Engineer: The target is bacterial uracil-DNA glycosylase: MQSIDASWQTIIQQALSTVEPHYMEQLHKNPNWLPGQDKIFNAFSLPLAQTEYILFGESPYPRAESANGYAFWDANVGDIWTETGLSKPVNRATSLRNILKMLLVADNQLMPSDTSQAAIAKTDKSNYIHSLAELFENMQRHGILLLNASLVLSQNKVQYDAKHWRPFMAELLQQIALTKPDIKLILLGNIAKEINKFTATKQFDCFYSEHPYNVSFINNPQVLEFFGPFHLLEKS

The starting nanobody, numbered sequentially, is: QVQLVESGGGLVQAGGSLRLSCAASGFTVSINVMYWYRQAPGKEREWVAAIKVLGGRTEYADSVKGRFTISRDNAKNTVYLQMNSLKPEDTAVYYCYVILSGFYWGQGTQVTVSA

Co-folded model of the target and the binder:
């Protein structure tokens, strides 16, 4: 299993130098934290040279079957489509639903005024991916690194984990700025406030929008213009 | 292949000293955070010392501060733990540890401090 591409190793070790050893000790003693030691660095499997964007999430999903080490990617969701539109797991996940609706609008498959299940059911999916995994693999193929600002979620310790990963993230961004400053940060919603607190963030171009939890995301012209050209729904 | 091999453990009287070595292969010690842990009989493995990559900064658990010193020799790709003023409660198996693509532990070296 290769969870870290070799191109990231020096940068990750520099960032790890900022993490309190006592915090790492706690993780070893209580190994039930998410996404688990086999997955904690999965976002860095995308090589540095291929990384053009970093899409920031906040923390791992709180369910073990969902948390896979990549921001936004719910590993428990399989198929995107059914004959009636979006699959039940996608349709129940507000952020994923709105991302998929946005991508269909960007592909001119939906009118902005009608993003209903019935409208989705009528779209031409013959050249489209079918699984959520394929969507996030397409993001990675376009150089989008899927990174949570907190790499760990311990049961009942959300703020504690977030606090201990802030020095890691600050140093990580500083080292990226020295190495590949042309990377663009994708900051959707309130995570922008946290990421903008790091001095190094000023060295990057950033794309900002509301979080996809908000229905306004679906028809936001800046979002459509930014994500549309990737054609993330198309088979690769 | 990543490998960590500890040596230098043994039996020593209270107040004495030992130096542990951790010979590393498959990665470069100088560019990775290196750790020492220990595990006393019937207890959980606990952190002892760390040496960082930036400036070679070191950190220690409160129980060993002022008595233990972590260092490295980049030419030999080796990490050391100098243990002075040893106490019976320092009796444990001492492990070298590194985080790379996974979590890698050495086999450990036994330190026994007699009263």
């Amino acid at each position: 299993m290769q969870s870290i591409d070799a191109s990231w190793q020096t940068i990750i070790q520099q960032a790890l130098s900022t993490v309190e050893p006592h915090y790492m000790e706690q993780l070893h003693k209580n190994p039930n934290w998410l996404p688990g030691q086999d997955k904690i660095f999965n976002a860095f499997s995308l090589p540095l040279a291929q990384t053009e964007y970093i899409l920031f999430g906040e923390s791992p999903y709180p369910r073990a079957e969902s948390a896979n080490g990549y921001a936004f990617w719910d590993a428990n969701v399989g198929d995107i489509w059914t004959e009636t539109g979006l699959s039940k797991p996608v349709n129940r996940a507000t952020s994923l639903r709105n991302i998929l609706k946005m991508l269909l609008v960007a592909d001119n498959q939906l009118m902005p005024s009608d993003t209903s299940q019935a409208a989705i059911a009528k779209t031409d999916k013959s050249n489209y991916i079918h699984s959520l995994a394929e969507l996030f693999e397409n993001m990675q193929r376009h150089g989008i690194l899927l990174l949570n600002a907190s790499l760990v979620l311990s049961q009942n310790k959300v703020q504690y984990d977030a606090k201990h990963w802030r020095p890691f993230m600050a140093e990580l961004l500083q080292q990226i700025a020295l190495t590949k400053p042309d990377i663009k940060l994708i900051l959707l919603g309130n995570i922008a406030k946290e990421i903008n607190k790091f001095t190094a963030t000023k060295q990057f171009d950033c794309f900002y929008s509301e979080h996809p939890y908000n229905v306004s995301f679906i028809n936001n012209p800046q979002v459509l213009e930014f994500f549309g050209p990737f054609h993330l729904l198309e088979k690769s | 292949q990543v490998q960590l091999v500890e040596s230098g453990g043994g039996l020593v009287q209270a107040g004495g000293s030992l130096r542990l070595s951790c010979a590393a292969s498959g990665f470069t010690v100088s560019i990775n955070v290196m750790y020492w842990y220990r595990q006393a009989p019937g207890k959980e493995r606990e952190w002892v010392a760390a040496i960082k990559v930036l400036g070679g900064r070191t950190e220690y658990a409160d129980s060993v501060k002022g008595r233990f010193t972590i260092s490295r020799d980049n030419a030999k790709n080796t990490v050391y733990l100098q243990m002075n003023s040893l106490k019976p409660e320092d009796t444990a198996v001492y492990y070298c540890y590194v985080i790379l693509s996974g979590f890698y532990w050495g086999q450990g070296t036994q330190v026994t401090v007699s009263a």

Analyst: Every structure and binding outcome here is computed, and none is measured.

Engineer: Binder V53 in CDR2 rests against target Q13 and Q14 and makes a backbone hydrogen bond to S17. True or false: V53A would boost affinity.

Analyst: False; predicted affinity falls sharply, and no reliable pose emerges. Alanine may be too small to preserve that packing.

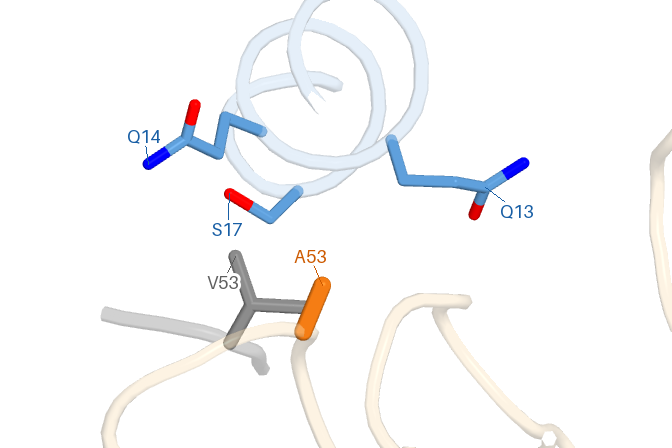
V53A, with the old side chain gray, the new one orange, and target Q13, Q14 and S17 blue. Each close-up shows one of several predicted models, with close polar atoms joined by dashes; only those that persist from model to model count as bonds in the text.

Engineer: Is binding lower or higher after V53T, at the same spot beside target Q13 and Q14?

Analyst: Much lower in the prediction, again without a dependable pose. Threonine has valine's shape but trades a methyl for a hydroxyl, suggesting that nonpolar character matters too.

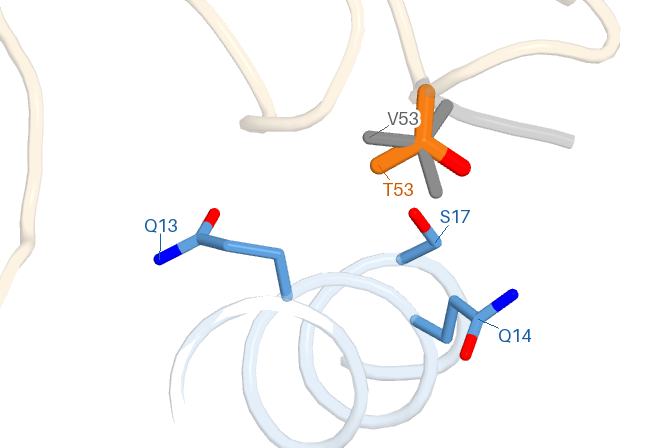
V53T overlaid on the earlier pose, with target Q13, Q14 and S17.

Engineer: Binder L100 in CDR3 only grazes target I4, Q9, Q13 and F41. Should L100Q keep, gain or lose binding?

Analyst: It is expected to gain, and becomes the running best. Glutamine brushes target I4, Q9 and Q13. A polar group may suit this loosely packed spot, though the contacts offer no clear explanation.

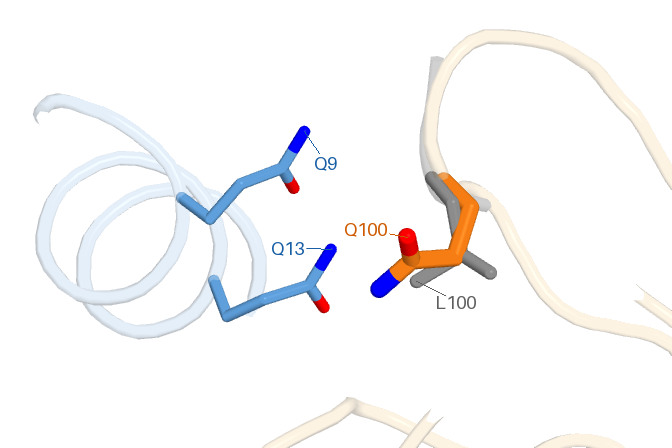
L100Q beside target Q9 and Q13.

Engineer: Tell me what shortening that lightly touching glutamine, with Q100N, does to affinity.

Analyst: It lowers predicted affinity greatly, although asparagine hydrogen-bonds to target Q9. The contacts don't explain the loss, and an added hydrogen bond need not improve a design.

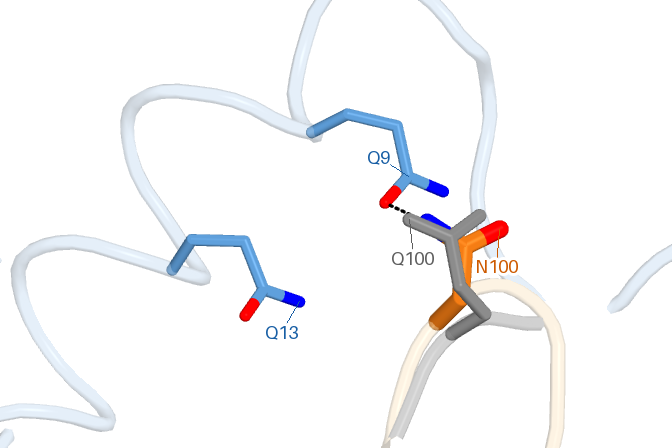
Q100N beside target Q9 and Q13.

Engineer: Binder V33 in CDR1 lies against target L16 and S17, with a backbone hydrogen bond to Q13. True or false: V33L would strengthen binding.

Analyst: False; modelled binding is far weaker, and the binder's placement is uncertain. Leucine's extra nonpolar bulk may fit poorly against this helix.

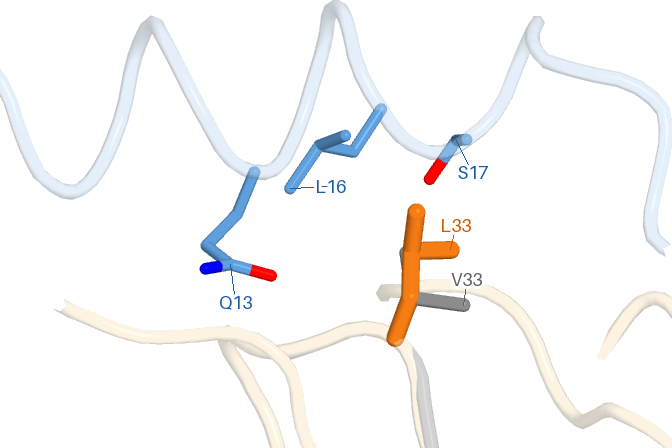
V33L overlaid on the earlier pose, with target Q13, L16 and S17.

Engineer: Binder F103 in CDR3 nestles against target H28, W33 and Q37. Is binding lower or higher after F103Y?

Analyst: Far lower, by prediction, with no convincing pose. The added hydroxyl may lack room or a hydrogen-bonding partner.

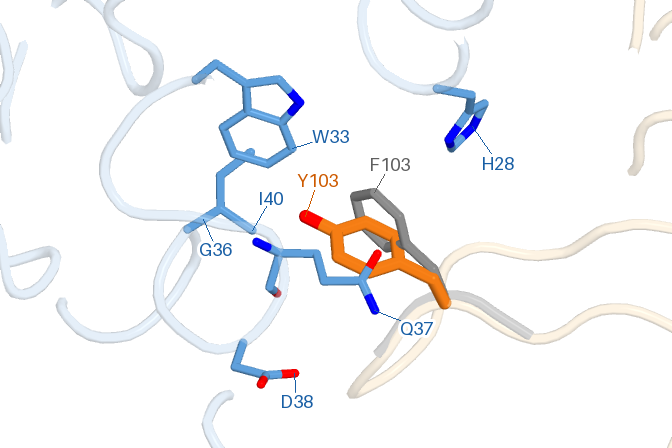
F103Y overlaid on the earlier pose, with target residues including H28, W33 and Q37.

Engineer: Binder Y35 in CDR1 just reaches target M24. Is the Y35R mutant expected to keep, gain or lose binding?

Analyst: It is expected to lose a great deal, and no trustworthy complex results. A flexible, charged side chain may be a poor substitute for a ring beside nonpolar methionine.

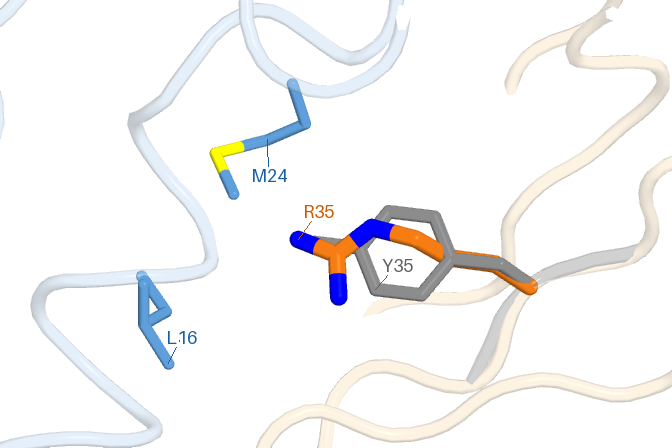
Y35R overlaid on the earlier pose, with target L16 and M24.

Engineer: Back at binder V33, whose backbone bonds to target Q13, tell me what V33P does to affinity.

Analyst: It cuts computed affinity severely and leaves the pose unresolved. Proline lacks a backbone NH and restricts the loop's shape, either of which could disrupt that bond.

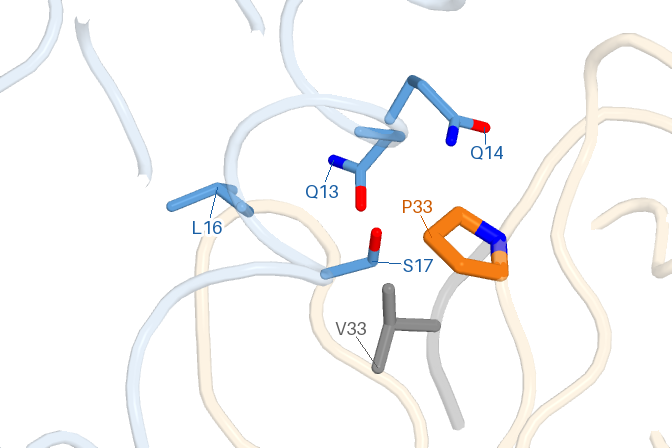
V33P with target Q13, Q14, L16 and S17.

Engineer: True or false: V33N, replacing the same valine against target L16 and S17, would boost affinity.

Analyst: True, predicted affinity rises, and V33N joins L100Q in the running best. Asparagine keeps the backbone bond and adds hydrogen bonds to target S17 and to both the side chain and backbone of Q13. Nearby, binder L54 engages target S17, while target P21 gains contact with binder K52 and loses binder E59. A compact amide seems to match this polar patch.

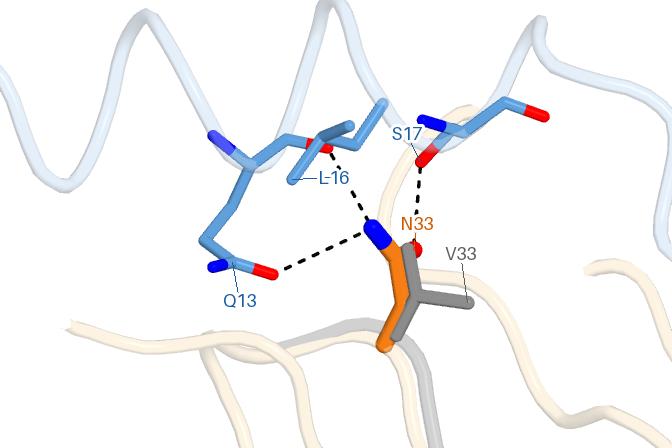
V33N with target Q13, L16 and S17.

Engineer: Binder K52 in CDR2 hydrogen-bonds to the target backbone at S17 and V19, and touches S17 and P21. Is binding lower or higher after K52L?

Analyst: It is predicted to be much lower. Leucine retains only the packing against target S17, so the missing hydrogen bonds from lysine's amine are the likely cost.

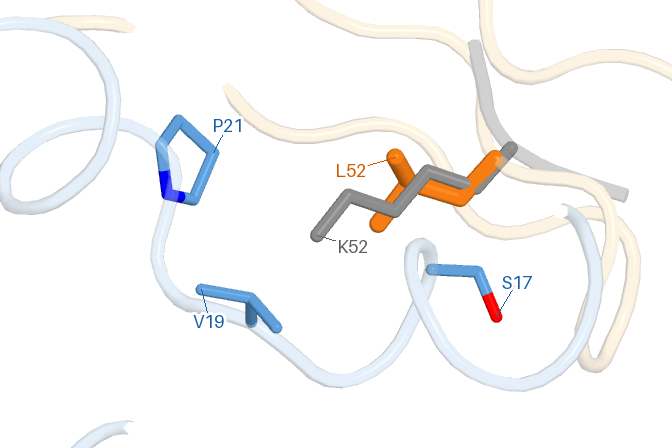
K52L with target S17, V19 and P21.

Engineer: Binder V53 still leans on target Q13 and Q14. Should V53I keep, gain or lose binding?

Analyst: It is expected to keep about the same binding, so the running best retains valine. Isoleucine meets both glutamines, though binder K52 loses contact with target P21. Taken with alanine and threonine, this suggests a preference for a branched, nonpolar side chain.

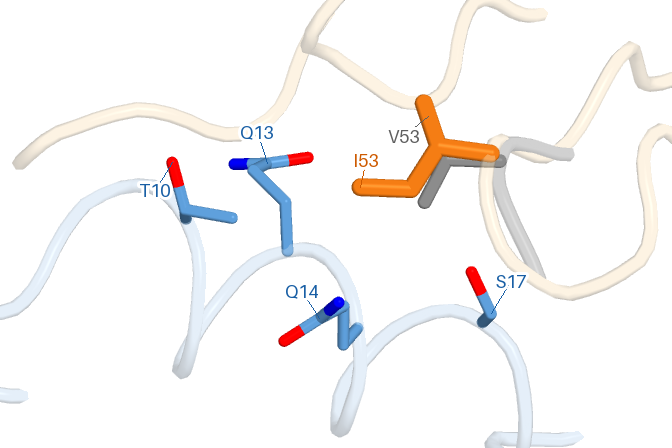
V53I with target T10, Q13, Q14 and S17.

Engineer: Binder A50 in CDR2 makes only glancing contact with target P21. What does A50Y do to affinity?

Analyst: It lowers modelled affinity steeply. Tyrosine presses against target P21 and bonds to the S17 backbone, and binder E44 gains a salt bridge with target K29. However, binder N33 loses its hydrogen bond to target S17, and binder W47 leaves target H22. The large ring may unsettle its neighbours, outweighing the gains.

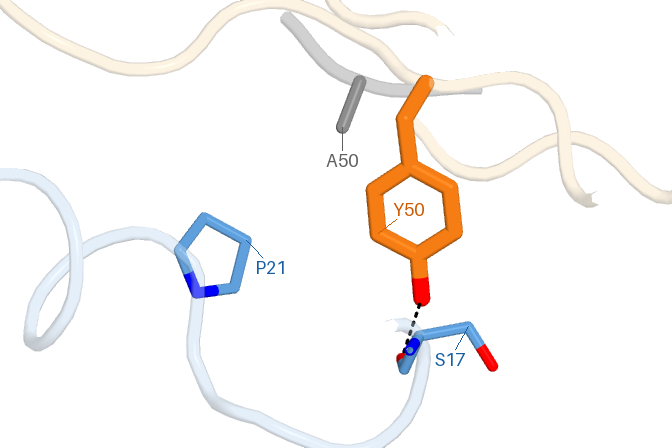
A50Y with target S17 and P21.

Engineer: Binder I99 in CDR3 sits against target L16 and F41, with a backbone hydrogen bond to Q13. True or false: I99V would raise affinity.

Analyst: False; computed affinity goes down. Valine keeps the same partners, so the contacts alone don't account for it. With one carbon fewer, it may fill this hydrophobic patch less well.

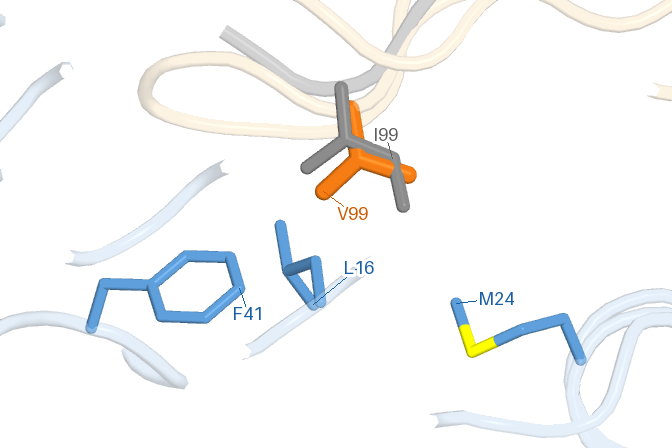
I99V with target L16, M24 and F41.

Engineer: Binder G102 in CDR3 has no consistent contact with the target. Is binding lower or higher after G102R?

Analyst: Higher, as modelled, and G102R enters the running best. Arginine lies against target M1 and forms a salt bridge with D38. Binder S101 now touches target S3 and bonds to the I4 backbone, while binder F103 adds a backbone hydrogen bond to target Q37. The charge pair plausibly anchors the loop.

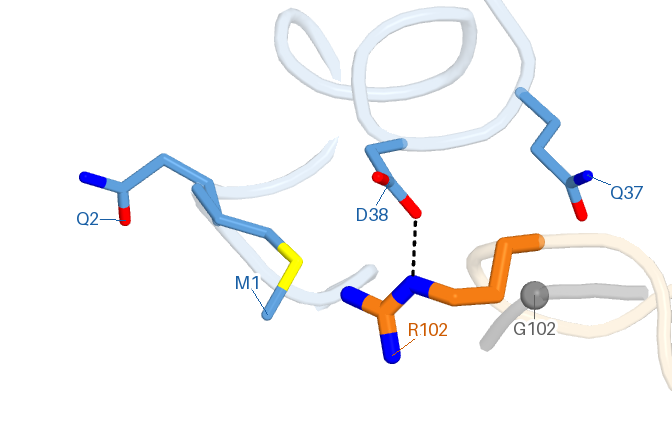
G102R with target M1, Q2, Q37 and D38.

Engineer: Binder K52 still bonds to the target backbone at S17 and V19. Would the K52H mutant keep, gain or lose binding?

Analyst: It is predicted to lose binding. Histidine touches target S17 but makes neither bond, probably because it lacks lysine's reach and steady charge. Binder N32 gains a hydrogen bond to target Q9, but binder N33 lets go of target S17, and binder Y37 of target E25.

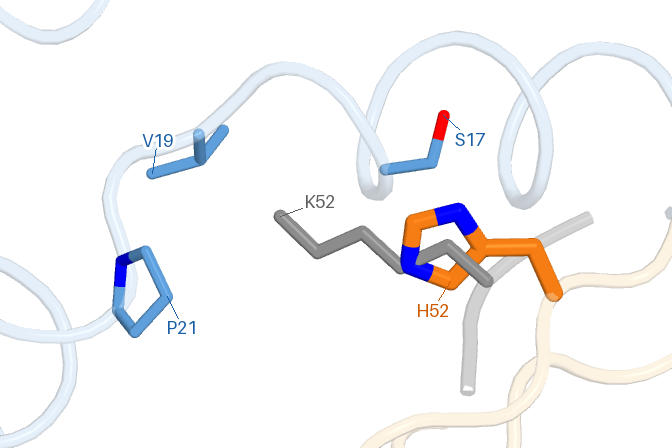
K52H with target S17, V19 and P21.

Engineer: Which design is best overall?

Analyst: V33N+L100Q+G102R, which has a confidently modelled interface and is predicted to bind far better than the start: QVQLVESGGGLVQAGGSLRLSCAASGFTVSINNMYWYRQAPGKEREWVAAIKVLGGRTEYADSVKGRFTISRDNAKNTVYLQMNSLKPEDTAVYYCYVIQSRFYWGQGTQVTVSA

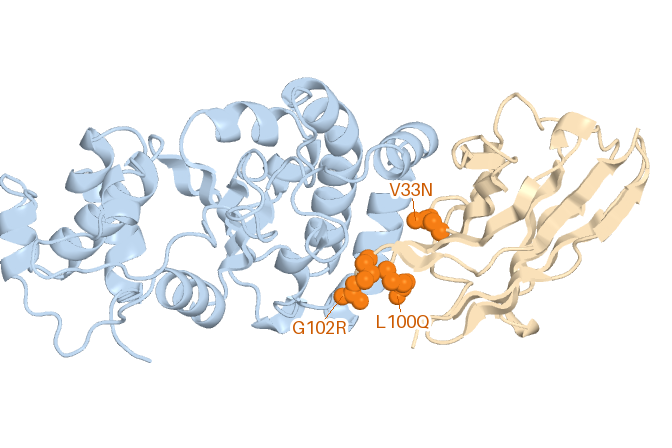
The final complex, with the target pale blue, the binder pale orange and the V33N+L100Q+G102R side chains as orange spheres.

Engineer: What does this target want from a binder?

Analyst: The predictions favor hydrogen bonds along target Q13 to V19, from a compact asparagine at binder position 33 and a long lysine at 52. They also favor nonpolar packing from binder valine or isoleucine at 53, isoleucine at 99 and phenylalanine at 103. Glutamine suits binder position 100, and arginine at 102 pairs with target D38. Binder Y37, W47, Y97 and W105 cover the target helix from P21 to H28, though no mutant tests them.

On the binder, the predictions argue against shrinking 53, 99 or 100, adding a hydroxyl at 53 or 103, and placing leucine or proline at 33, arginine at 35, tyrosine at 50, or leucine or histidine at 52.